# Editing an antibody against a Termititenax helix-turn-helix protein

The target is a helix-turn-helix domain containing protein from Termititenax, possibly just one domain of it: MSDSQELQELCAILAKCCPKLSGEFLRAILTPNELRELCQRWRIIKMLAAGKAQREIAQTLKTSLCKITRGSRELQKKNSPLLQALQIRKQLRSQ

The starting antibody Fv, with heavy (HC) and light (LC) chains each numbered sequentially: VH: QVQLRESGPGLVKPSQTLSLTCTVSGDSVSRSNVNWNWIRQRPGRGLEWIGYIYSSGVTYYNPSLRSRIAISLETAKNQLSLRLSSVSAADTAIYYCARAGVPDPSSPFFLALDFWGQGTLVTVSS VL: DIQMTQSPSSLSASVGDRVTITCRASHNVYTLLNWYQQKPGKAPKLLIYAADNLHSGVPSRFSGSGSRTDFTLTISSLQPEDFAAYYCQQDLLDYYTFGQGTRLEIK

Modelled complex:
Amino acid sequence: MSDSQELQELCAILAKCCPKLSGEFLRAILTPNELRELCQRWRIIKMLAAGKAQREIAQTLKTSLCKITRGSRELQKKNSPLLQALQIRKQLRSQ
Amino acid sequence: QVQLRESGPGLVKPSQTLSLTCTVSGDSVSRSNVNWNWIRQRPGRGLEWIGYIYSSGVTYYNPSLRSRIAISLETAKNQLSLRLSSVSAADTAIYYCARAGVPDPSSPFFLALDFWGQGTLVTVSS
Amino acid sequence: DIQMTQSPSSLSASVGDRVTITCRASHNVYTLLNWYQQKPGKAPKLLIYAADNLHSGVPSRFSGSGSRTDFTLTISSLQPEDFAAYYCQQDLLDYYTFGQGTRLEIK
Repeated sequence: MSDSQELQELCAILAKCCPKLSGEFLRAILTPNELRELCQRWRIIKMLAAGKAQREIAQTLKTSLCKITRGSRELQKKNSPLLQALQIRKQLRSQ
Repeated sequence: QVQLRESGPGLVKPSQTLSLTCTVSGDSVSRSNVNWNWIRQRPGRGLEWIGYIYSSGVTYYNPSLRSRIAISLETAKNQLSLRLSSVSAADTAIYYCARAGVPDPSSPFFLALDFWGQGTLVTVSS
Repeated sequence: DIQMTQSPSSLSASVGDRVTITCRASHNVYTLLNWYQQKPGKAPKLLIYAADNLHSGVPSRFSGSGSRTDFTLTISSLQPEDFAAYYCQQDLLDYYTFGQGTRLEIK
């Protein structure tokens, strides 16, 4: 079974989970280091969307410019899933 | 077919409150993932965004007008409203209501002002 | 606070010309930029969303390009019905900002 098929199955399962179960799932399947990196990548995305300079992000989050540059590149893609996630976050914060 | 119609008095005296209603048909003001906007256009000028409201009642306003704006929903009538207090001649404009909706359902979180009312002229004059 | 600056403020062109209108954001807005057309005496209508996606029913002579801070609306072969004002609008922040507009007049 390909990585694409495995990812499709994982995404289908997560789409049926409430937020609490989704968090428990991620903590169970990821190591602590993997979970920390996932959360850091999301923090980078939020700071980029807030207009923070890349040097400021690197200093604040204690992370590499490489990860920040990757986040910026992903945000700029056509129909970026990360831009869509930020729009979802905006709506959630408006509740 | 989504349609928006502005209504309200066309003439308002200085220092009074401008009050407009937008009636929505073909959609619900309670719909999630969209927001409902007021935009105006002064004579000979460009578009000026006034504010928008989500179905939750949460509002965002143009900072330059914020102290004078109130936007609300009347869900039972499927309407949104604008109140602009302490008006002056500078508030003379065509007022539009508009939906920020989803132009492409396959990208459901990219919004754009896809439906506009025809606009209503409000003149502020003694 | 994100400012949107359009260039030129106005232009005249002939039917059949290629017309380019630019919009510059004061901050990186990624691809969250929309374009609207307003014909004289009419409400605006959506042309392009998310920088380069053509809205349903908009003629294919219209196209959008750009990302980050620099965006372009292009009309490949100008038609008489394209006489209008054009506005860009950002959607990155919690509030919308329009550019000041570009008025296109037909010679």

Every structure and binding outcome here is computed, not measured.

## Round 1: LC Y30->R + LC L32->G

Problem: Judge this variant against the baseline, the starting design: does predicted binding drop?

Solution: Yes, it drops steeply. In CDR-L1, LC Y30 hydrogen-bonds to the target L48 backbone and rests against target L75, Q76 and L83, while LC L32 also meets L83. The variant cannot be placed reliably. A charge and a glycine probably cover these leucines poorly.

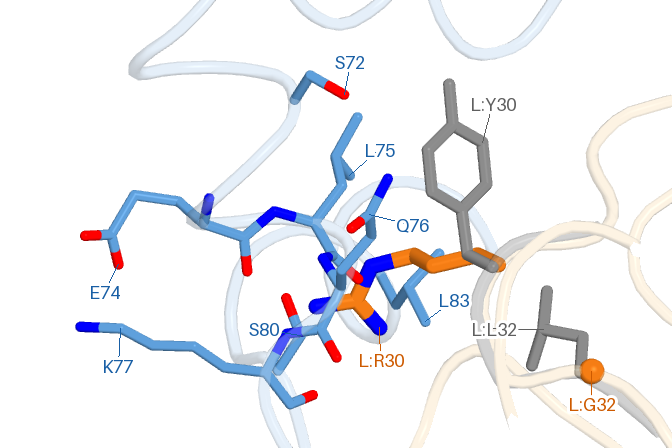
LC Y30->R + LC L32->G overlaid on the earlier pose near target L75, Q76 and L83, with old side chains gray, new ones orange and target residues blue. The close-ups each come from a single predicted structure, whose polar contacts are dashed; some don't hold up in repeat predictions, and the text doesn't count them.

## Round 2: HC S107->K + LC Y30->L

Problem: Is this variant predicted to bind more tightly than the baseline?

Solution: No, binding is weaker, and the pose is uncertain. HC S107 in CDR-H3 only grazes target N79 and Q84. Leucine at LC 30 stays hydrophobic but lacks tyrosine's ring and hydroxyl. Either edit could be responsible.

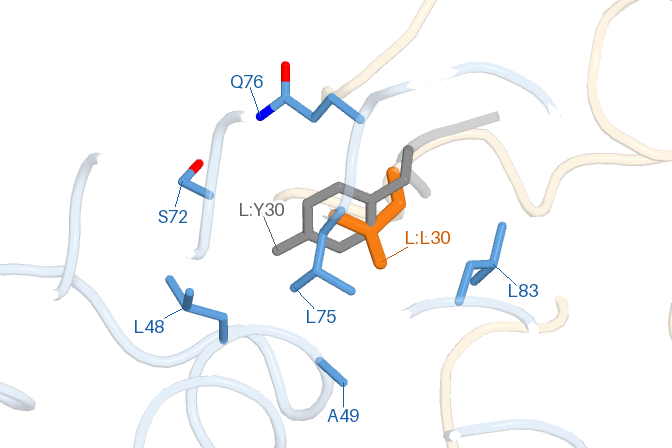
LC Y30->L beside target L48, L75, Q76 and L83.

## Round 3: HC N33->D + LC N28->L + LC T31->V + LC L92->S

Problem: Do these edits leave predicted binding intact?

Solution: No, they impair it severely, leaving no dependable pose. All four original residues touch the target lightly: HC N33 at Q91, LC N28 at Q76, LC T31 at Q76, K77 and L83, and LC L92 at A49 and Q87. Such faint contacts do not explain the loss.

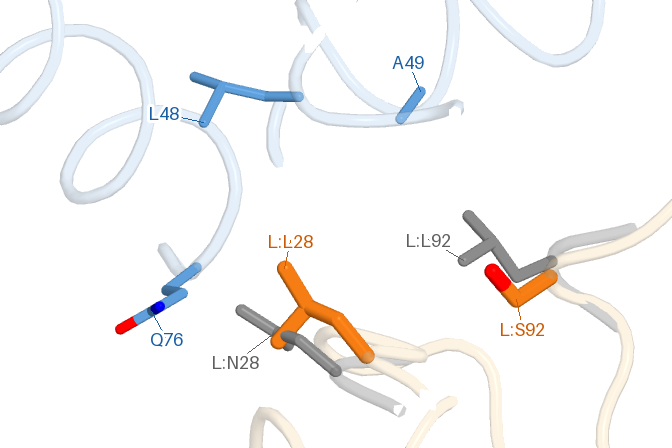
LC N28->L + LC L92->S overlaid on the earlier pose near target L48, A49 and Q76.

## Round 4: HC P108->R

Problem: Judge this variant: does modelled binding drop?

Solution: No, it climbs sharply, and this becomes the baseline. The CDR-H3 proline only brushes target Q84, whereas arginine lies against target N79. HC F109 gains a backbone hydrogen bond to target Q84 and contact with Q87, LC N53 switches its hydrogen bond from target K78 to N79, and HC F110 leaves target L83. No salt bridge forms, so the gain may come from the loop reseating.

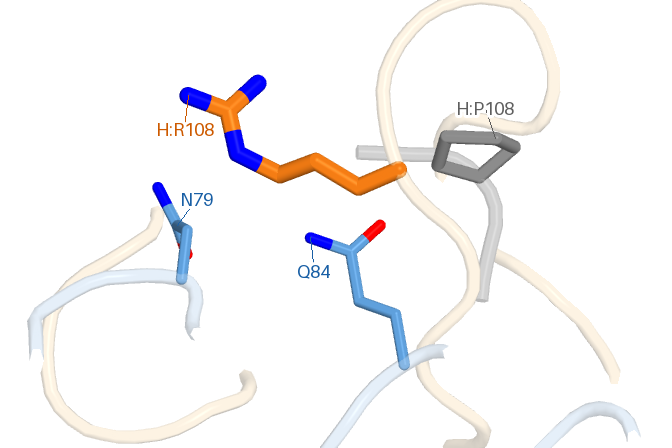
HC P108->R beside target N79 and Q84.

## Round 5: HC F110->Y + LC N53->S

Problem: Is tighter binding expected here than for the baseline?

Solution: No, it is much weaker. HC F110 sits against target N79 and Q84, but tyrosine only skims N79 and L83. In CDR-L2, the shorter serine loses the hydrogen bond to target N79. The new contacts of HC R108 and F109 also vanish, suggesting that this cluster works as a unit.

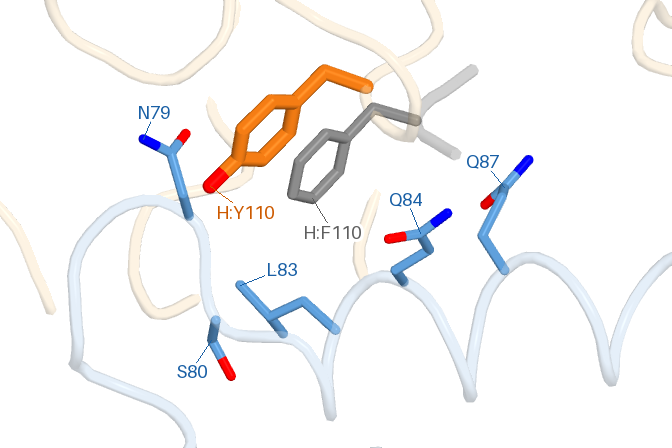
HC F110->Y beside target N79, L83 and Q84.

## Round 6: HC Y54->A + HC Y60->D + LC Y30->L + LC D94->N

Problem: Does modelled binding survive these edits intact?

Solution: No, it suffers badly, and no trustworthy pose emerges. The edits remove the rings of HC Y54, on target S94, HC Y60, near target R93, and LC Y30, on the leucine patch. They also neutralize LC D94, which forms a salt bridge with target R93. The blame cannot be divided.

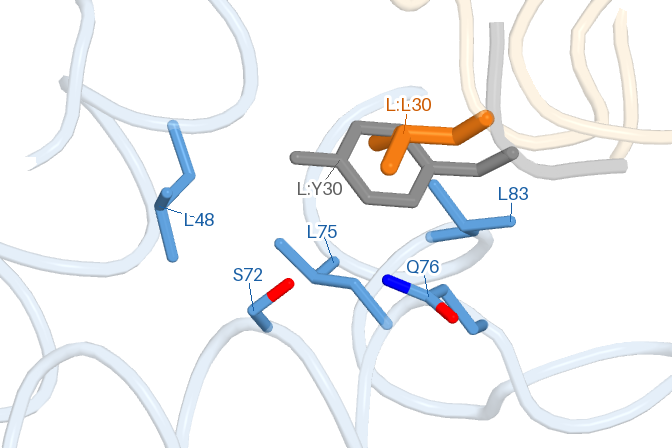
LC Y30->L beside target L75, Q76 and L83.

## Round 7: LC L32->F

Problem: Judge this variant: does computed binding fall?

Solution: Yes, it falls far. LC L32 nestles against target L83, but with phenylalanine the complex is no longer modelled with confidence. Both side chains are hydrophobic, so the ring is probably too bulky or the wrong shape.

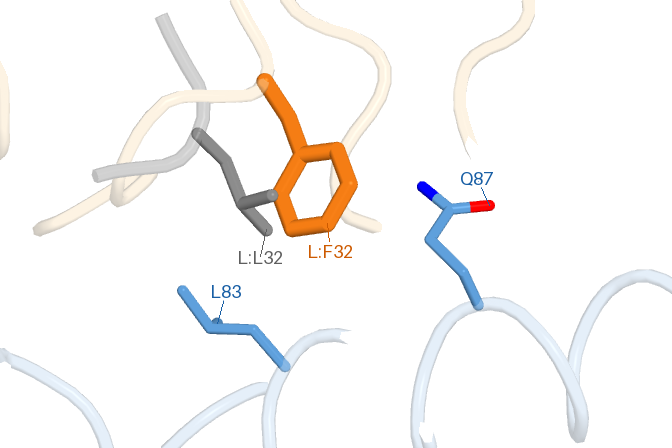
LC L32->F beside target L83 and Q87.

## Round 8: HC F109->Y + LC Y30->Q + LC L32->I + LC D52->G

Problem: Does this variant bind more tightly than the baseline in the prediction?

Solution: No, binding is weaker. HC Y109 adds packing and a hydrogen bond at target Q91, and LC I32 still meets target L83. However, LC Q30 loses contact with target Q76, and LC G52 gives up the salt bridge to target K78. The losses may outweigh the gain.

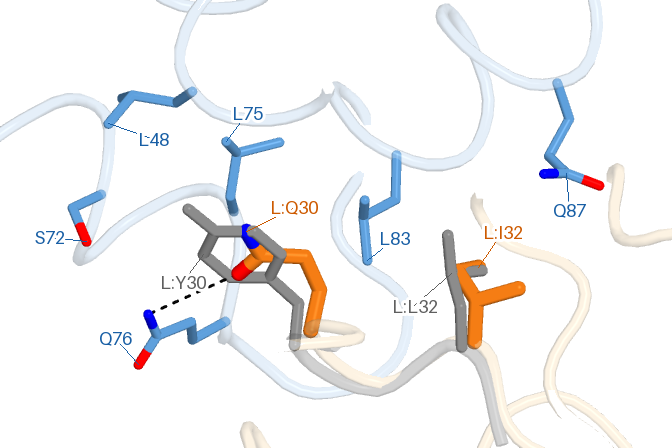
LC Y30->Q + LC L32->I beside target L75, Q76, L83 and Q87.

## Round 9: HC R108->Y + LC Y30->V

Problem: Does this pair leave predicted binding intact?

Solution: No, it impairs it heavily. The contacts do not show why: HC Y108 hydrogen-bonds to target N79 and leans on N79 and Q84, while LC V30 still reaches target L75, Q76 and L83. Keeping the same neighbours need not mean fitting them equally well.

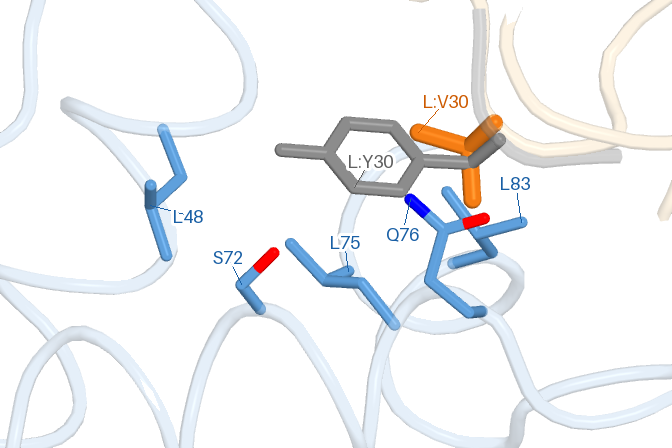
LC Y30->V beside target L75, Q76 and L83.

## Round 10: HC N33->T + HC Y54->S + HC S56->Q + LC D52->G

Problem: Judge this variant: is binding expected to drop?

Solution: No, it holds steady, and the baseline stays. HC T33 and S54 loosen their contacts with target Q91 and S94, respectively. HC Q56 trades a hydrogen bond to the target S94 backbone for packing. LC G52 loses the target K78 salt bridge, while LC D91 gains a backbone hydrogen bond to target Q87. The contacts given up appear dispensable here.

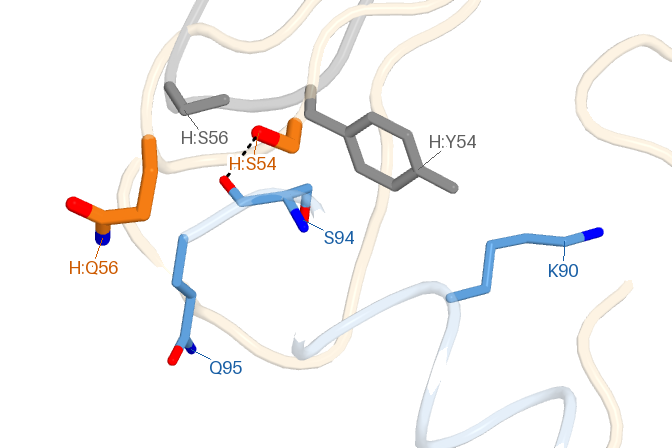
HC Y54->S + HC S56->Q beside target K90, S94 and Q95.

## Round 11: LC L32->G + LC D94->N

Problem: Is modelled binding tighter than the baseline's?

Solution: No, it is weaker. Glycine hardly reaches target L83, and asparagine in CDR-L3 loses the salt bridge to target R93. LC Y30 shifts from target L83 to L48 as HC F110 moves onto L83. Either the gap or the lost charge could account for the decline.

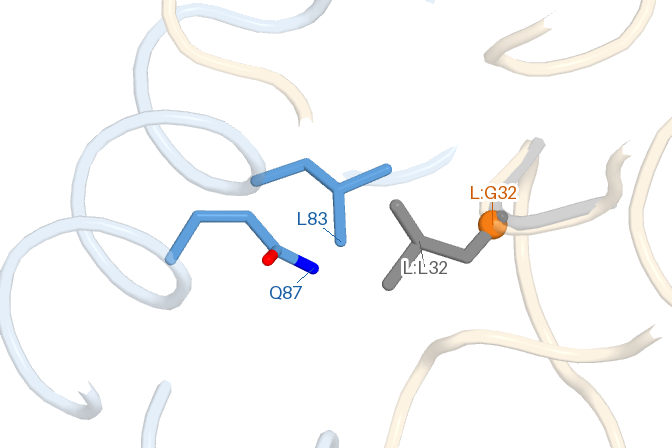
LC L32->G beside target L83 and Q87.

## Round 12: HC F109->Y + LC D52->W

Problem: Do these edits leave computed binding intact?

Solution: Yes, and they improve it, giving a new baseline. HC Y109 keeps phenylalanine's contacts along the target helix at Q84, Q87 and I88 and extends to Q91. LC W52 replaces the salt bridge to target K78 with packing, plausibly against the lysine's hydrocarbon stem. Framework residue LC S67 also gains a hydrogen bond to the target Q76 backbone. Broader coverage may explain the gain, though neither edit is tested alone.

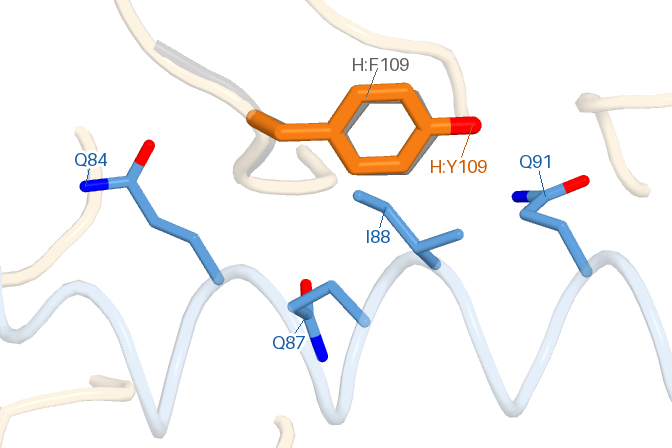
HC F109->Y beside target Q84, Q87, I88 and Q91.

## Round 13: HC Y109->M + LC Y30->T + LC N53->E + LC D91->P

Problem: Judge this variant: does predicted binding decline?

Solution: Yes, drastically, and its placement is unreliable. The rings of HC Y109 and LC Y30 are gone, and LC N53, the partner of target N79, turns acidic. Proline cannot replace the salt bridge between LC D91 and target K90. Any of these changes could matter.

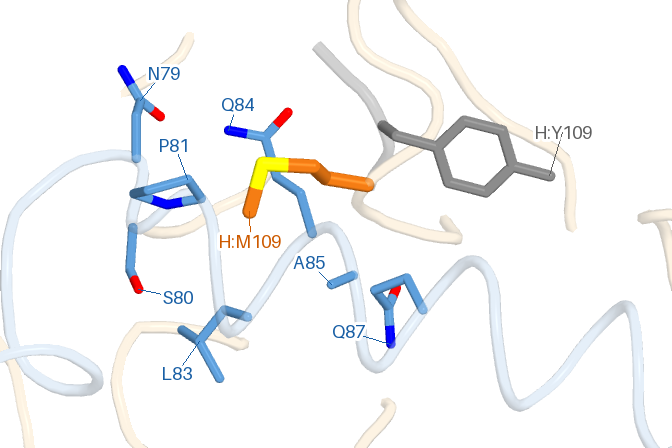
HC Y109->M overlaid on the earlier pose near target L83, Q84 and Q87.

## Round 14: LC T31->Y

Problem: Is this variant expected to bind more tightly than the baseline?

Solution: No, binding is far weaker. Threonine makes only glancing contacts, while tyrosine hydrogen-bonds to the backbone of target N79 and S80 and presses on both and on L83. Meanwhile HC R108 loses target N79, and HC Y109 loses target Q87 and Q91. The ring seems to win its contacts by displacing CDR-H3.

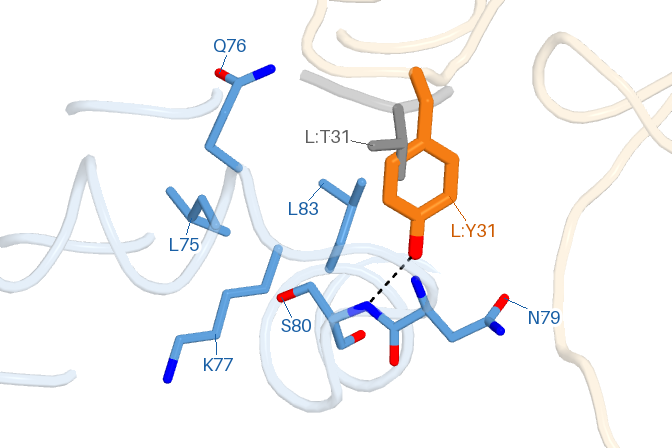
LC T31->Y beside target N79, S80 and L83.

## Round 15: HC R108->V

Problem: Does this edit leave modelled binding intact?

Solution: Yes, essentially untouched, so the baseline stays. Valine retains contact with target N79 and adds Q84. Arginine's charge and length therefore seem unnecessary.

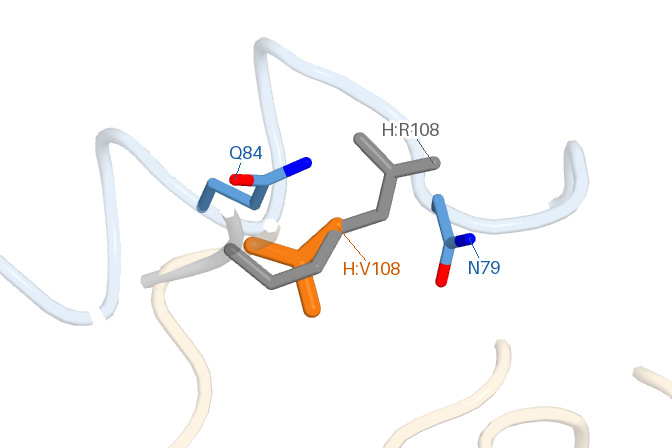
HC R108->V beside target N79 and Q84.

## Round 16: HC Y54->F + HC R108->P + LC W52->D + LC L93->F

Problem: Judge this variant: does computed binding drop?

Solution: No, it holds level, and the baseline stands. HC P108 loses target N79, and LC D52 restores the salt bridge to target K78. HC F54 moves from target S94 to K90 and Q91, while LC F93 adds contact with target A50. Since Round 4 favors arginine over proline, the other edits may be compensating.

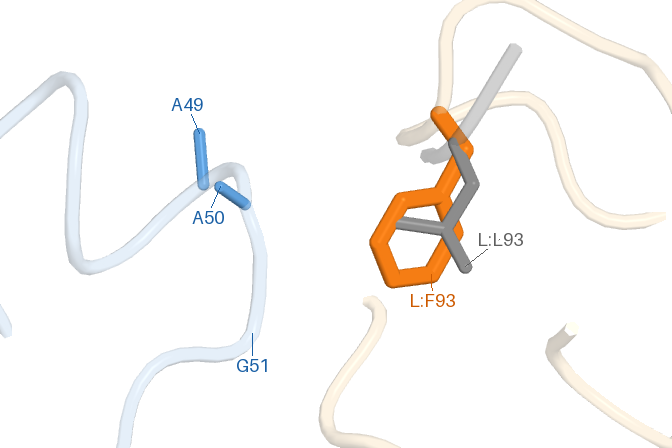
LC L93->F beside target A49, A50 and G51.

## Round 17: HC N33->D + HC S106->K

Problem: Is predicted binding tighter than the baseline's?

Solution: No, it is essentially unchanged, and neither edit is kept. HC 33 hydrogen-bonds to target Q91 through its backbone, which aspartate preserves. Neither serine nor lysine at HC 106 consistently touches the target.

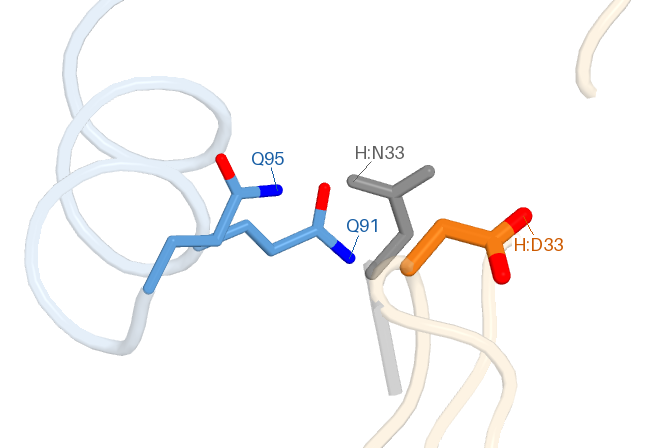
HC N33->D beside target Q91 and Q95.

## Round 18: HC R31->S + HC N33->D + HC V34->T + LC L93->F

Problem: Do these edits leave expected binding intact?

Solution: Yes, and they improve it, so they carry forward. In CDR-H1, HC 31 has no lasting target contact either way, and HC 33 and 34 lose their backbone hydrogen bonds to target Q91. LC F93 keeps leucine's backbone hydrogen bond to target K90. The contacts leave the gain unexplained.

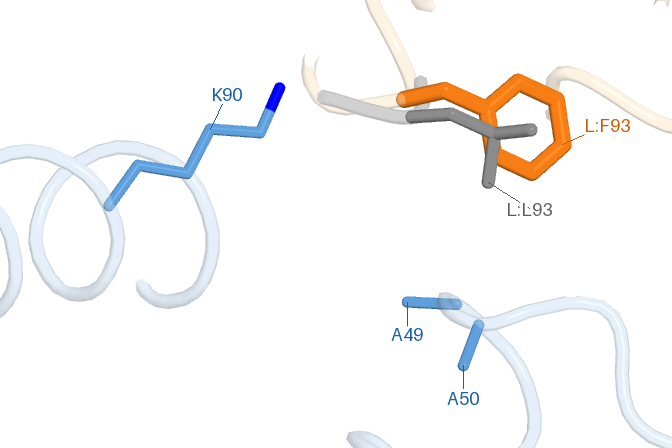
LC L93->F beside target A49, A50 and K90.

## The resulting design

The best design, from Round 18, has a confidently modelled interface and is predicted to bind far better than the start. It carries HC R31->S + HC N33->D + HC V34->T + HC P108->R + HC F109->Y + LC D52->W + LC L93->F.

Its sequence: VH: QVQLRESGPGLVKPSQTLSLTCTVSGDSVSSSDTNWNWIRQRPGRGLEWIGYIYSSGVTYYNPSLRSRIAISLETAKNQLSLRLSSVSAADTAIYYCARAGVPDPSSRYFLALDFWGQGTLVTVSS VL: DIQMTQSPSSLSASVGDRVTITCRASHNVYTLLNWYQQKPGKAPKLLIYAAWNLHSGVPSRFSGSGSRTDFTLTISSLQPEDFAAYYCQQDLFDYYTFGQGTRLEIK

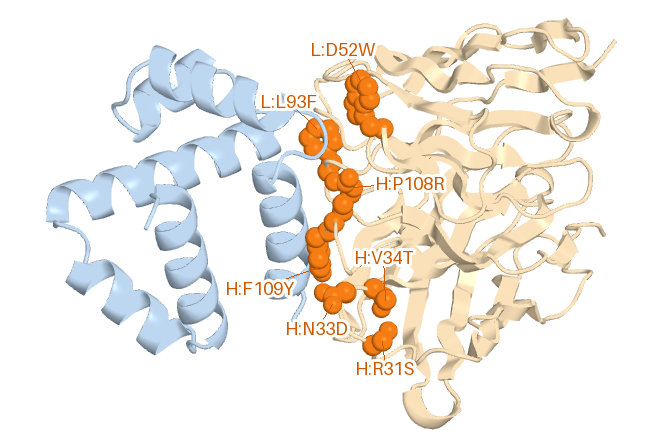
The whole final complex, with the target pale blue, the binder pale orange and side chains that differ from the start as orange spheres.

## What this target wants

Around target L75, Q76 and L83, the predictions favor tyrosine at LC 30, a small residue at LC 31 and leucine at LC 32. Every variant replacing LC Y30 fares worse, though always alongside other edits.

At target N79 and along the helix from Q84 to Q91, they favor arginine or valine at HC 108, an aromatic ring at HC 109, phenylalanine at HC 110 and asparagine's hydrogen bond at LC 53. The best design also lays LC W52 against target K78 and pairs the acidic LC D91 with target K90, although neither contribution is isolated. Contacts near target S94 look more forgiving.

The clearest things to avoid, by these predictions, are tyrosine at LC 31 and phenylalanine at LC 32, and more generally added bulk that may push CDR-H3 off the target helix.